# Nanobody variants against a Frankia molybdopterin oxidoreductase

The target, a molybdopterin oxidoreductase from Frankia (possibly a single domain): MFTTARFLQGIVAFEGRGLATPFSLGPTFTYVVPDGTTAQPLYFRGGNSTDELICAILQRDSRPMRYFPIGARASVHIPLRVIEDLPPATRVDLYLAAPEGLTGTLVLDVGIVEL

The starting nanobody, numbered sequentially along the chain: DVQLVESGGGLVQPGGSLRLSCAASGRTYSLNFMGWFRQAPGKEREFVVAIFRNGSIVDAVSLEGRFTISRDNAKNTVYLQINSLRPEDTAVYYCASSRNGVIALGGPNLDDYYWGQGTLVTVSS

Predicted complex (target, then binder):
């Protein structure tokens, strides 16, 4: 039995729209679980170039699944052991919440395994 | 619809300067980002420089400060001043607006942007 790794990863420049107003990071950070597979998020890694708190949000089928706050000028790596299996056709998206008008760089690396 | 119209391209000698313009219109112009990419013959489209609605600028480090972007929000227009032009700057220059307000710094996914039709800049003696 072989497993397949998938990644939602990139380095993006952003302008925040408010911590209460998260926005999608777009198609590069979208994943749909293929038919005949089960997906498991394995880790979240994020970096924040700014002097403010920002929050990456992992969404499942258009609802927040996990919040990942990233402190000022910090990075985090969060193992996502056995949080849940994602069945076929599940849509996963990355969103960002950041203070309105804040500009900076976000580093993202989310690992997913397909079983 | 979002429409992006570039102008100002042309033939110029090495060491010269050009000013490109990009006028934006349409219902989605309220996006926070406008910027420029370029594509040389046989190469992939690459990020040049962008400006957010609040005036913050993101540029490609490899361009050595020769490219300056400015924005006129009253006209919904961005400008690209290119100085000290070199033959390797020869490319089609595309105006772009991010569909989601972010800019991929490590190589753009073309589907993340609205694009103009491009304006050709040719630098030769």
């Amino acid at each position: 039995m072989f497993t397949t790794a998938r990644f939602l990863q990139g380095i993006v420049a952003f302008e925040g729209r408010g911590l209460a107003t998260p926005f999608s990071l777009g198609p590069t950070f979208t994943y749909v679980v293929p038919d005949g597979t089960t997906a498991q998020p394995l880790y979240f890694r994020g970096g924040n170039s700014t002097d403010e708190l920002i929050c990456a949000i992992l969404q499942r089928d258009s609802r927040p699944m996990r919040y990942f706050p990233i402190g000022a000028r910090a990075s985090v790596h969060i193992p996502l052991r056995v949080i849940e299996d994602l069945p076929p056709a599940t849509r996963v998206d990355l969103y960002l919440a950041a203070p309105e008008g804040l500009t900076g760089t976000l580093v993202l690396d989310v690992g997913i395994v397909e079983l | 619809d979002v429409q992006l119209v570039e102008s100002g391209g042309g033939l110029v000698q090495p060491g010269g300067s050009l000013r490109l313009s990009c006028a934006a219109s349409g219902r989605t112009y309220s996006l926070n980002f406008m910027g420029w990419f370029r594509q040389a013959p046989g190469k992939e489209r690459e990020f040049v420089v962008a400006i957010f609605r609040n005036g913050s600028i993101v540029d490609a480090v490899s361009l050595e400060g020769r490219f300056t972007i400015s924005r006129d929000n009253a006209k919904n227009t961005v400008y690209l001043q290119i100085n000290s032009l070199r033959p390797e700057d020869t490319a089609v220059y595309y105006c772009a607006s991010s569909r989601n307000g972010v800019i991929a710094l490590g190589g753009p996914n073309l589907d993340d942007y609205y694009w103009g039709q491009g304006t050709l800049v040719t630098v030769s003696s």

All structures and binding changes are computational predictions, not laboratory measurements.

## Val102 to Asn

In the binder's CDR3 loop, Val102 rests against target Phe14, Phe23 and Leu25. With Asn there, predicted binding is far weaker than in the starting design, which remains the parent. No reliable pose emerges, possibly because a polar amide is costly to bury among these hydrophobic side chains.

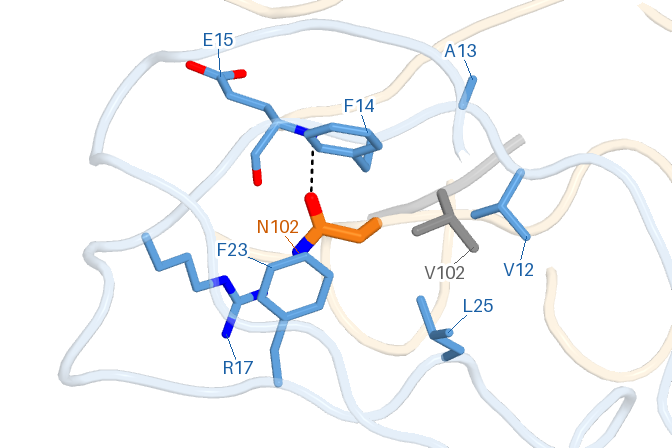
Val102 to Asn near target Phe14, Phe23 and Leu25, with the old side chain gray, the new one orange and target residues blue. Only one of the repeated predictions is pictured each time, with dashes for its possible hydrogen bonds; the text goes by what most predictions agree on, which may be fewer bonds.

## Phe52 to Trp and Ile103 to Thr

Binder Phe52, in CDR2, contacts target Ala13, Phe14, Glu15 and Thr103, while CDR3 Ile103 meets target Ala13 through both its side chain and a backbone hydrogen bond. The variant scores far below the parent. Its placement is uncertain, and the larger ring and the more polar threonine cannot be judged separately.

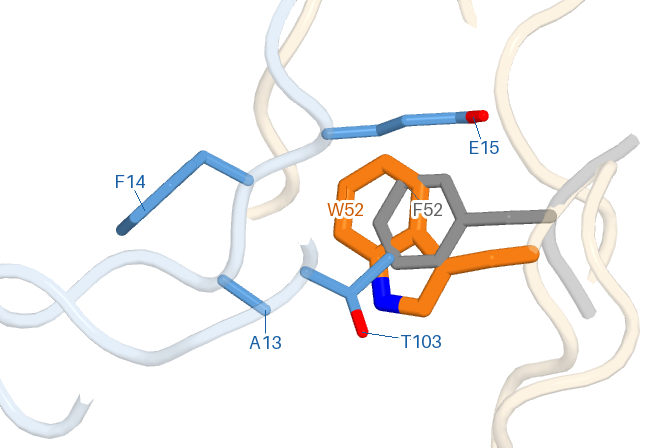
Phe52 to Trp, with target Ala13, Phe14, Glu15 and Thr103.

## Ala104 to Ile

CDR3 Ala104 only grazes target Ile11 and Val12. The edit is predicted to improve binding, and the variant becomes the parent. Ile104 reaches target Val12, Thr28 and Phe29, probably filling hydrophobic space that a methyl group leaves open. Binder Asp111 also gains contact with target Pro27.

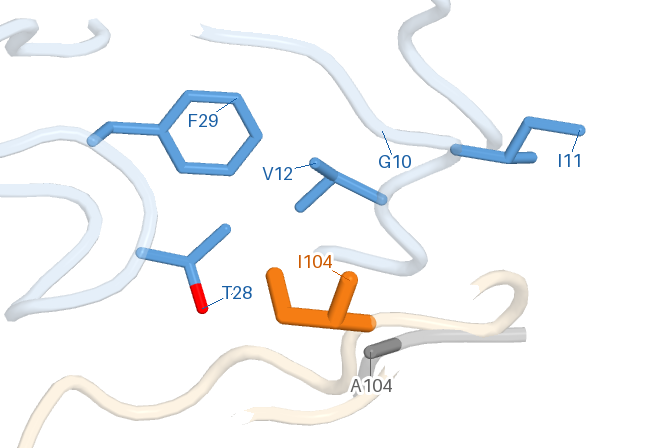
Ala104 to Ile, with target Ile11, Val12, Thr28 and Phe29.

## Leu105 to Val

CDR3 Leu105 lies against target Ile11, and their backbones are hydrogen-bonded. Predicted affinity falls, so Leu stays. Valine keeps both interactions, and binder Asn109 gains a hydrogen bond to target Thr28. The contacts do not explain the decline, though a shorter side chain may cover Ile11 less well.

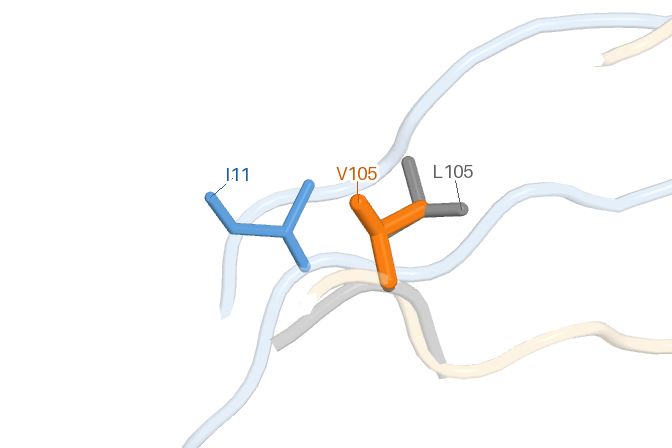
Leu105 to Val beside target Ile11.

## Asn109 to Leu

CDR3 Asn109 brushes target Pro27 and Thr28. The variant scores level with the parent and is not kept. Leu109 finds no lasting contact. Gains elsewhere, including backbone hydrogen bonds to target Ile11 and Thr28, may offset lost packing against target Phe14 and Phe29.

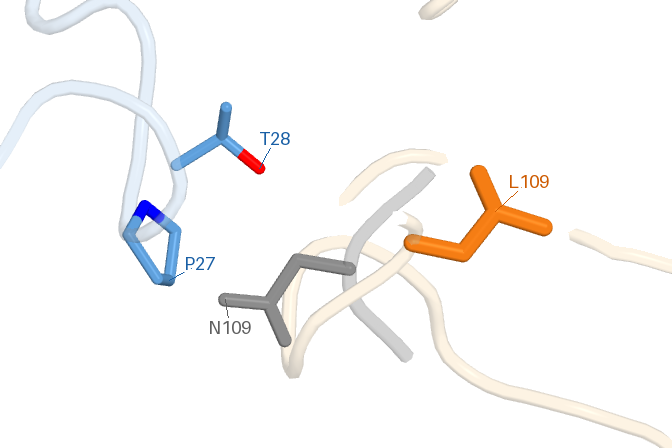
Asn109 to Leu, with target Pro27 and Thr28.

## Asn100 to Ser and Ile103 to Thr

CDR3 Asn100 hydrogen-bonds to target Arg17 and Ser24 and lies along Ser24, Leu25 and Gly26; binder Ile103 sits against target Ala13. Together the edits are predicted to impair binding, and neither is kept. Ser100 retains only the Arg17 bond and Leu25 contact, while the new threonine keeps its backbone bond to Ala13 but loses the packing. Either loss could contribute.

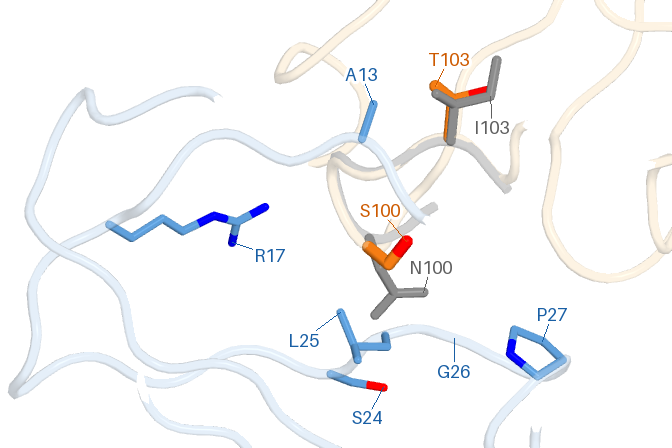
Asn100 to Ser and Ile103 to Thr, with target Ala13, Arg17, Ser24, Leu25 and Gly26.

## Phe52 to Tyr and Val102 to Asn

Binder Phe52 covers target Ala13, Phe14, Glu15 and Thr103, and binder Val102 now touches target Val12, Phe14 and Phe23. Predicted affinity drops sharply, and the parent stands. Tyr52 hydrogen-bonds to the Phe14 backbone, but it and binder Ile103 lose their packing with Ala13, and Asn102 loses Phe23. The earlier result with Asn102 alone suggests it could explain the drop, leaving the effect of Tyr52 unknown.

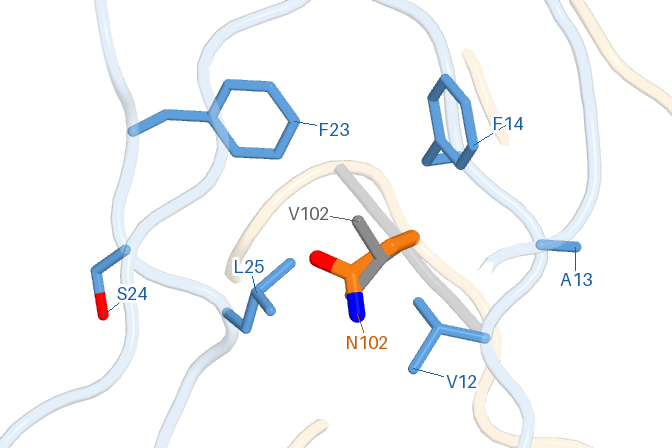
Val102 to Asn, with target Val12, Phe14 and Phe23.

## Leu105 to Arg

Binder Leu105 makes side-chain and backbone contact with target Ile11. With Arg, predicted binding is essentially unchanged, and the parent is retained. Both interactions survive, although binder Ile103 slips off target Ala13. Arginine's aliphatic stem may stand in for leucine while its charge stays exposed.

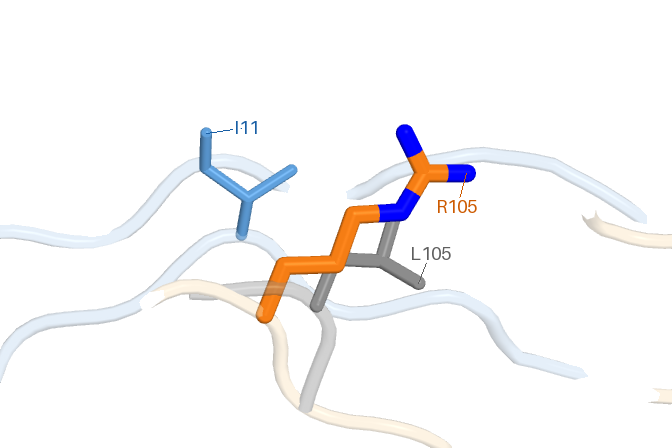
Leu105 to Arg beside target Ile11.

## Val102 to Ala

Binder Val102 nestles against target Val12, Phe14 and Phe23. The variant scores far above the parent and replaces it. Ala102 touches only target Leu25, and binder Asn100 loses its Leu25 contact and its hydrogen bonds to target Arg17 and Ser24. These contacts do not explain the gain; removing valine's branch next to the backbone may let the loop settle more comfortably.

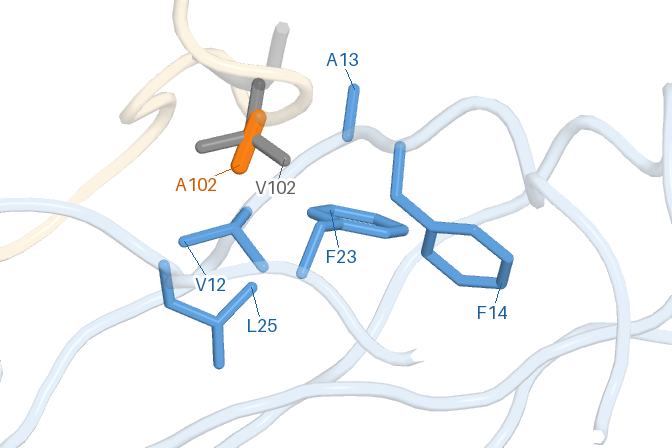
Val102 to Ala, with target Val12, Phe14, Phe23 and Leu25.

## Leu105 to Ile and Asp111 to Gln

In this parent, binder Leu105 contacts target Ile11 and Ala13, and CDR3 Asp111 leans on target Pro27. Predicted binding is weaker, so the pair is dropped. Ile105 reproduces leucine's contacts, including the backbone bond to Ile11, whereas Gln111 has no persistent partner. The change at 111 may be responsible, but this variant does not isolate it.

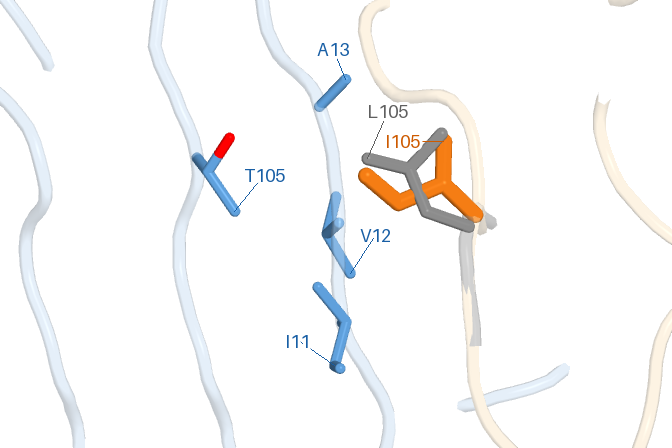
Leu105 to Ile, with target Ile11, Val12 and Ala13.

## Leu105 to Pro and Leu110 to Gly

Binder Leu105 is hydrogen-bonded to the target Ile11 backbone and touches Ile11 and Ala13; CDR3 Leu110 makes no consistent target contact. The variant scores below the parent and is set aside. Neither new residue holds the target, and binder Asn54 loses its hydrogen bond to target Glu15. Proline lacks a backbone NH and may disrupt pairing with the target strand, though Gly110 could also contribute.

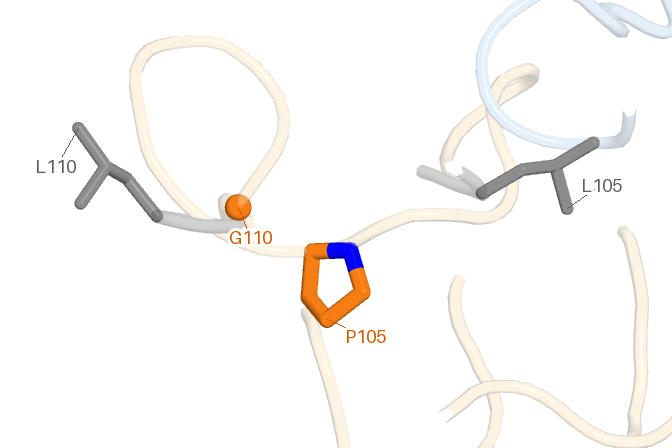
Leu105 to Pro and Leu110 to Gly, with the old binder overlaid on the new pose and no target residue near enough to draw.

## Leu105 to Ile and Asp111 to Gly

Again, binder Leu105 adjoins target Ile11 and Ala13, and binder Asp111 adjoins target Pro27. Predicted affinity rises, and both edits pass into the new parent. Ile105 preserves leucine's interactions, and Gly111 only skims Pro27. This variant differs from the earlier Ile105 variant only at 111, so Gly is favored over Gln there, perhaps for its backbone freedom. The contribution of Ile105 itself is unresolved.

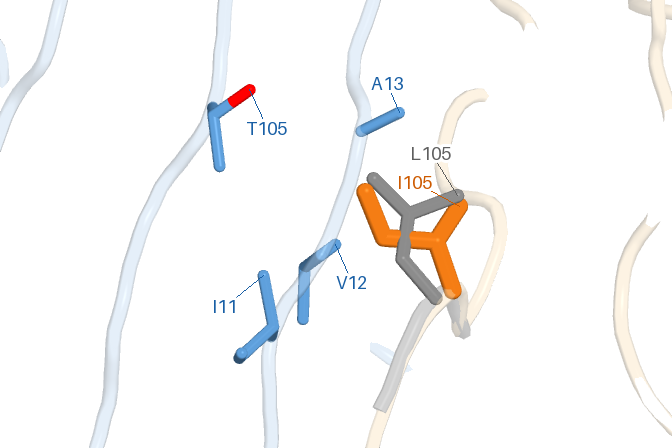
Leu105 to Ile, with target Ile11, Val12 and Ala13.

## Ala102 to Asn

Binder Ala102 touches target Leu25. The edit is predicted to impair binding, and Ala stays. Asn102 reaches target Val12 and Phe14 as well as Leu25, while binder Ile105 loses target Ala13. The added contact probably cannot repay the cost of stripping water from an amide in nonpolar surroundings.

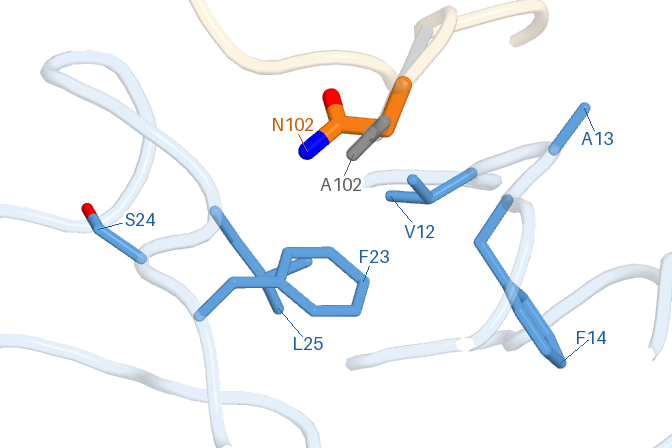
Ala102 to Asn, with target Val12, Phe14 and Leu25.

## Asn32 to Ser

Binder Asn32, in CDR1, has only marginal contact with target Glu15 and Arg17. Predicted affinity holds about steady, and the edit is not adopted. Ser32 forms a hydrogen bond to Arg17, which may add little because water can satisfy the same groups.

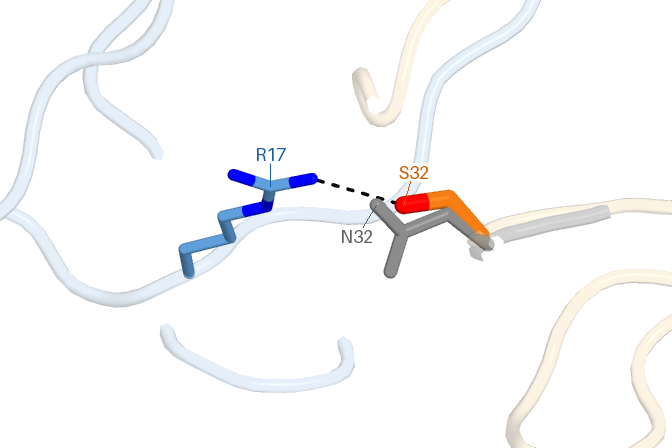
Asn32 to Ser beside target Arg17.

## Gly106 to Phe

CDR3 Gly106 shares a backbone hydrogen bond with target Ile11. Predicted binding is much weaker with Phe, so the parent keeps Gly. Phe106 maintains the bond and adds packing with Ile11, but binder Arg99 loses its hydrogen bond to target Arg17 and binder Ile105 loses target Ala13. The ring may crowd the loop or prevent a bend that glycine allows.

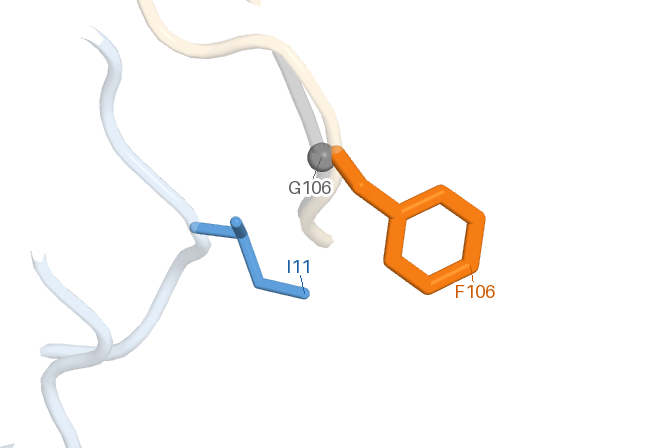
Gly106 to Phe beside target Ile11.

## Ala102 to Phe

The methyl group of binder Ala102 meets target Leu25. The variant scores about the same as the parent, which is retained. Phe102 spreads across target Val12, Phe14, Phe23 and Leu25, and binder Asn54 gains a hydrogen bond to target Thr103, but binder Arg99 and Asp112 lose target Arg17 and Pro27, respectively. The site apparently accepts a large nonpolar group without net benefit.

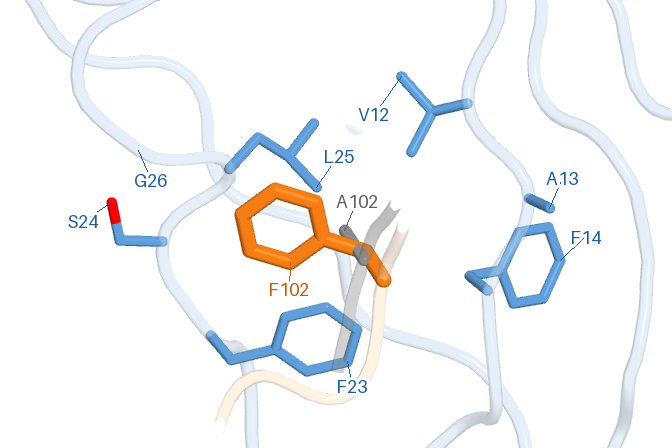
Ala102 to Phe, with target Val12, Phe14, Phe23 and Leu25.

## The final design

The best design carries Val102 to Ala, Ala104 to Ile, Leu105 to Ile and Asp111 to Gly. It scores far above the starting nanobody, with a confidently predicted interface.

Its sequence: DVQLVESGGGLVQPGGSLRLSCAASGRTYSLNFMGWFRQAPGKEREFVVAIFRNGSIVDAVSLEGRFTISRDNAKNTVYLQINSLRPEDTAVYYCASSRNGAIIIGGPNLGDYYWGQGTLVTVSS

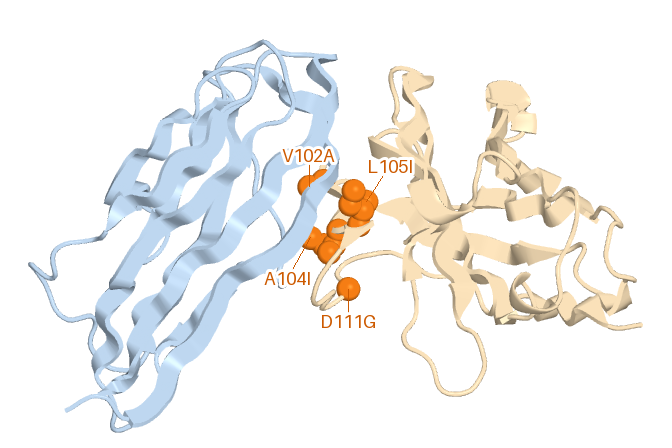
The final complex, with the target pale blue, the binder pale orange and side chains that differ from the start as orange spheres.

## What the target wants from a binder

The predictions favor a CDR3 that pairs with the target's strand, with binder Gly101, Ile103, Ile105 and Gly106 making backbone hydrogen bonds to target Glu15, Ala13 and Ile11. Binder Pro108, Leu110 and Asp112 meet the target loop at Pro27 and Thr28. CDR2 adds Phe52 over target Ala13 to Glu15, flanked by hydrogen bonds from binder Asn54 and Ser56.

Among binder side chains, the predictions favor a nonpolar residue at 102, where Ala outperforms Val and Phe matches Ala, and a larger hydrophobe such as Ile at 104, facing target Thr28 and Phe29. Position 105 accepts Leu or Arg, and Ile alongside Gly111, but Val is disfavored. Glycine is preferred to Phe at 106 and to Gln at 111.

The clearest choices to avoid are Asn at 102 and Phe at 106. Trp or Tyr at 52, Ser at 100, Thr at 103, Pro at 105 and Gly at 110 appear only in lower-scoring pairs, so their individual effects remain uncertain. Extra contacts alone do not ensure stronger predicted binding.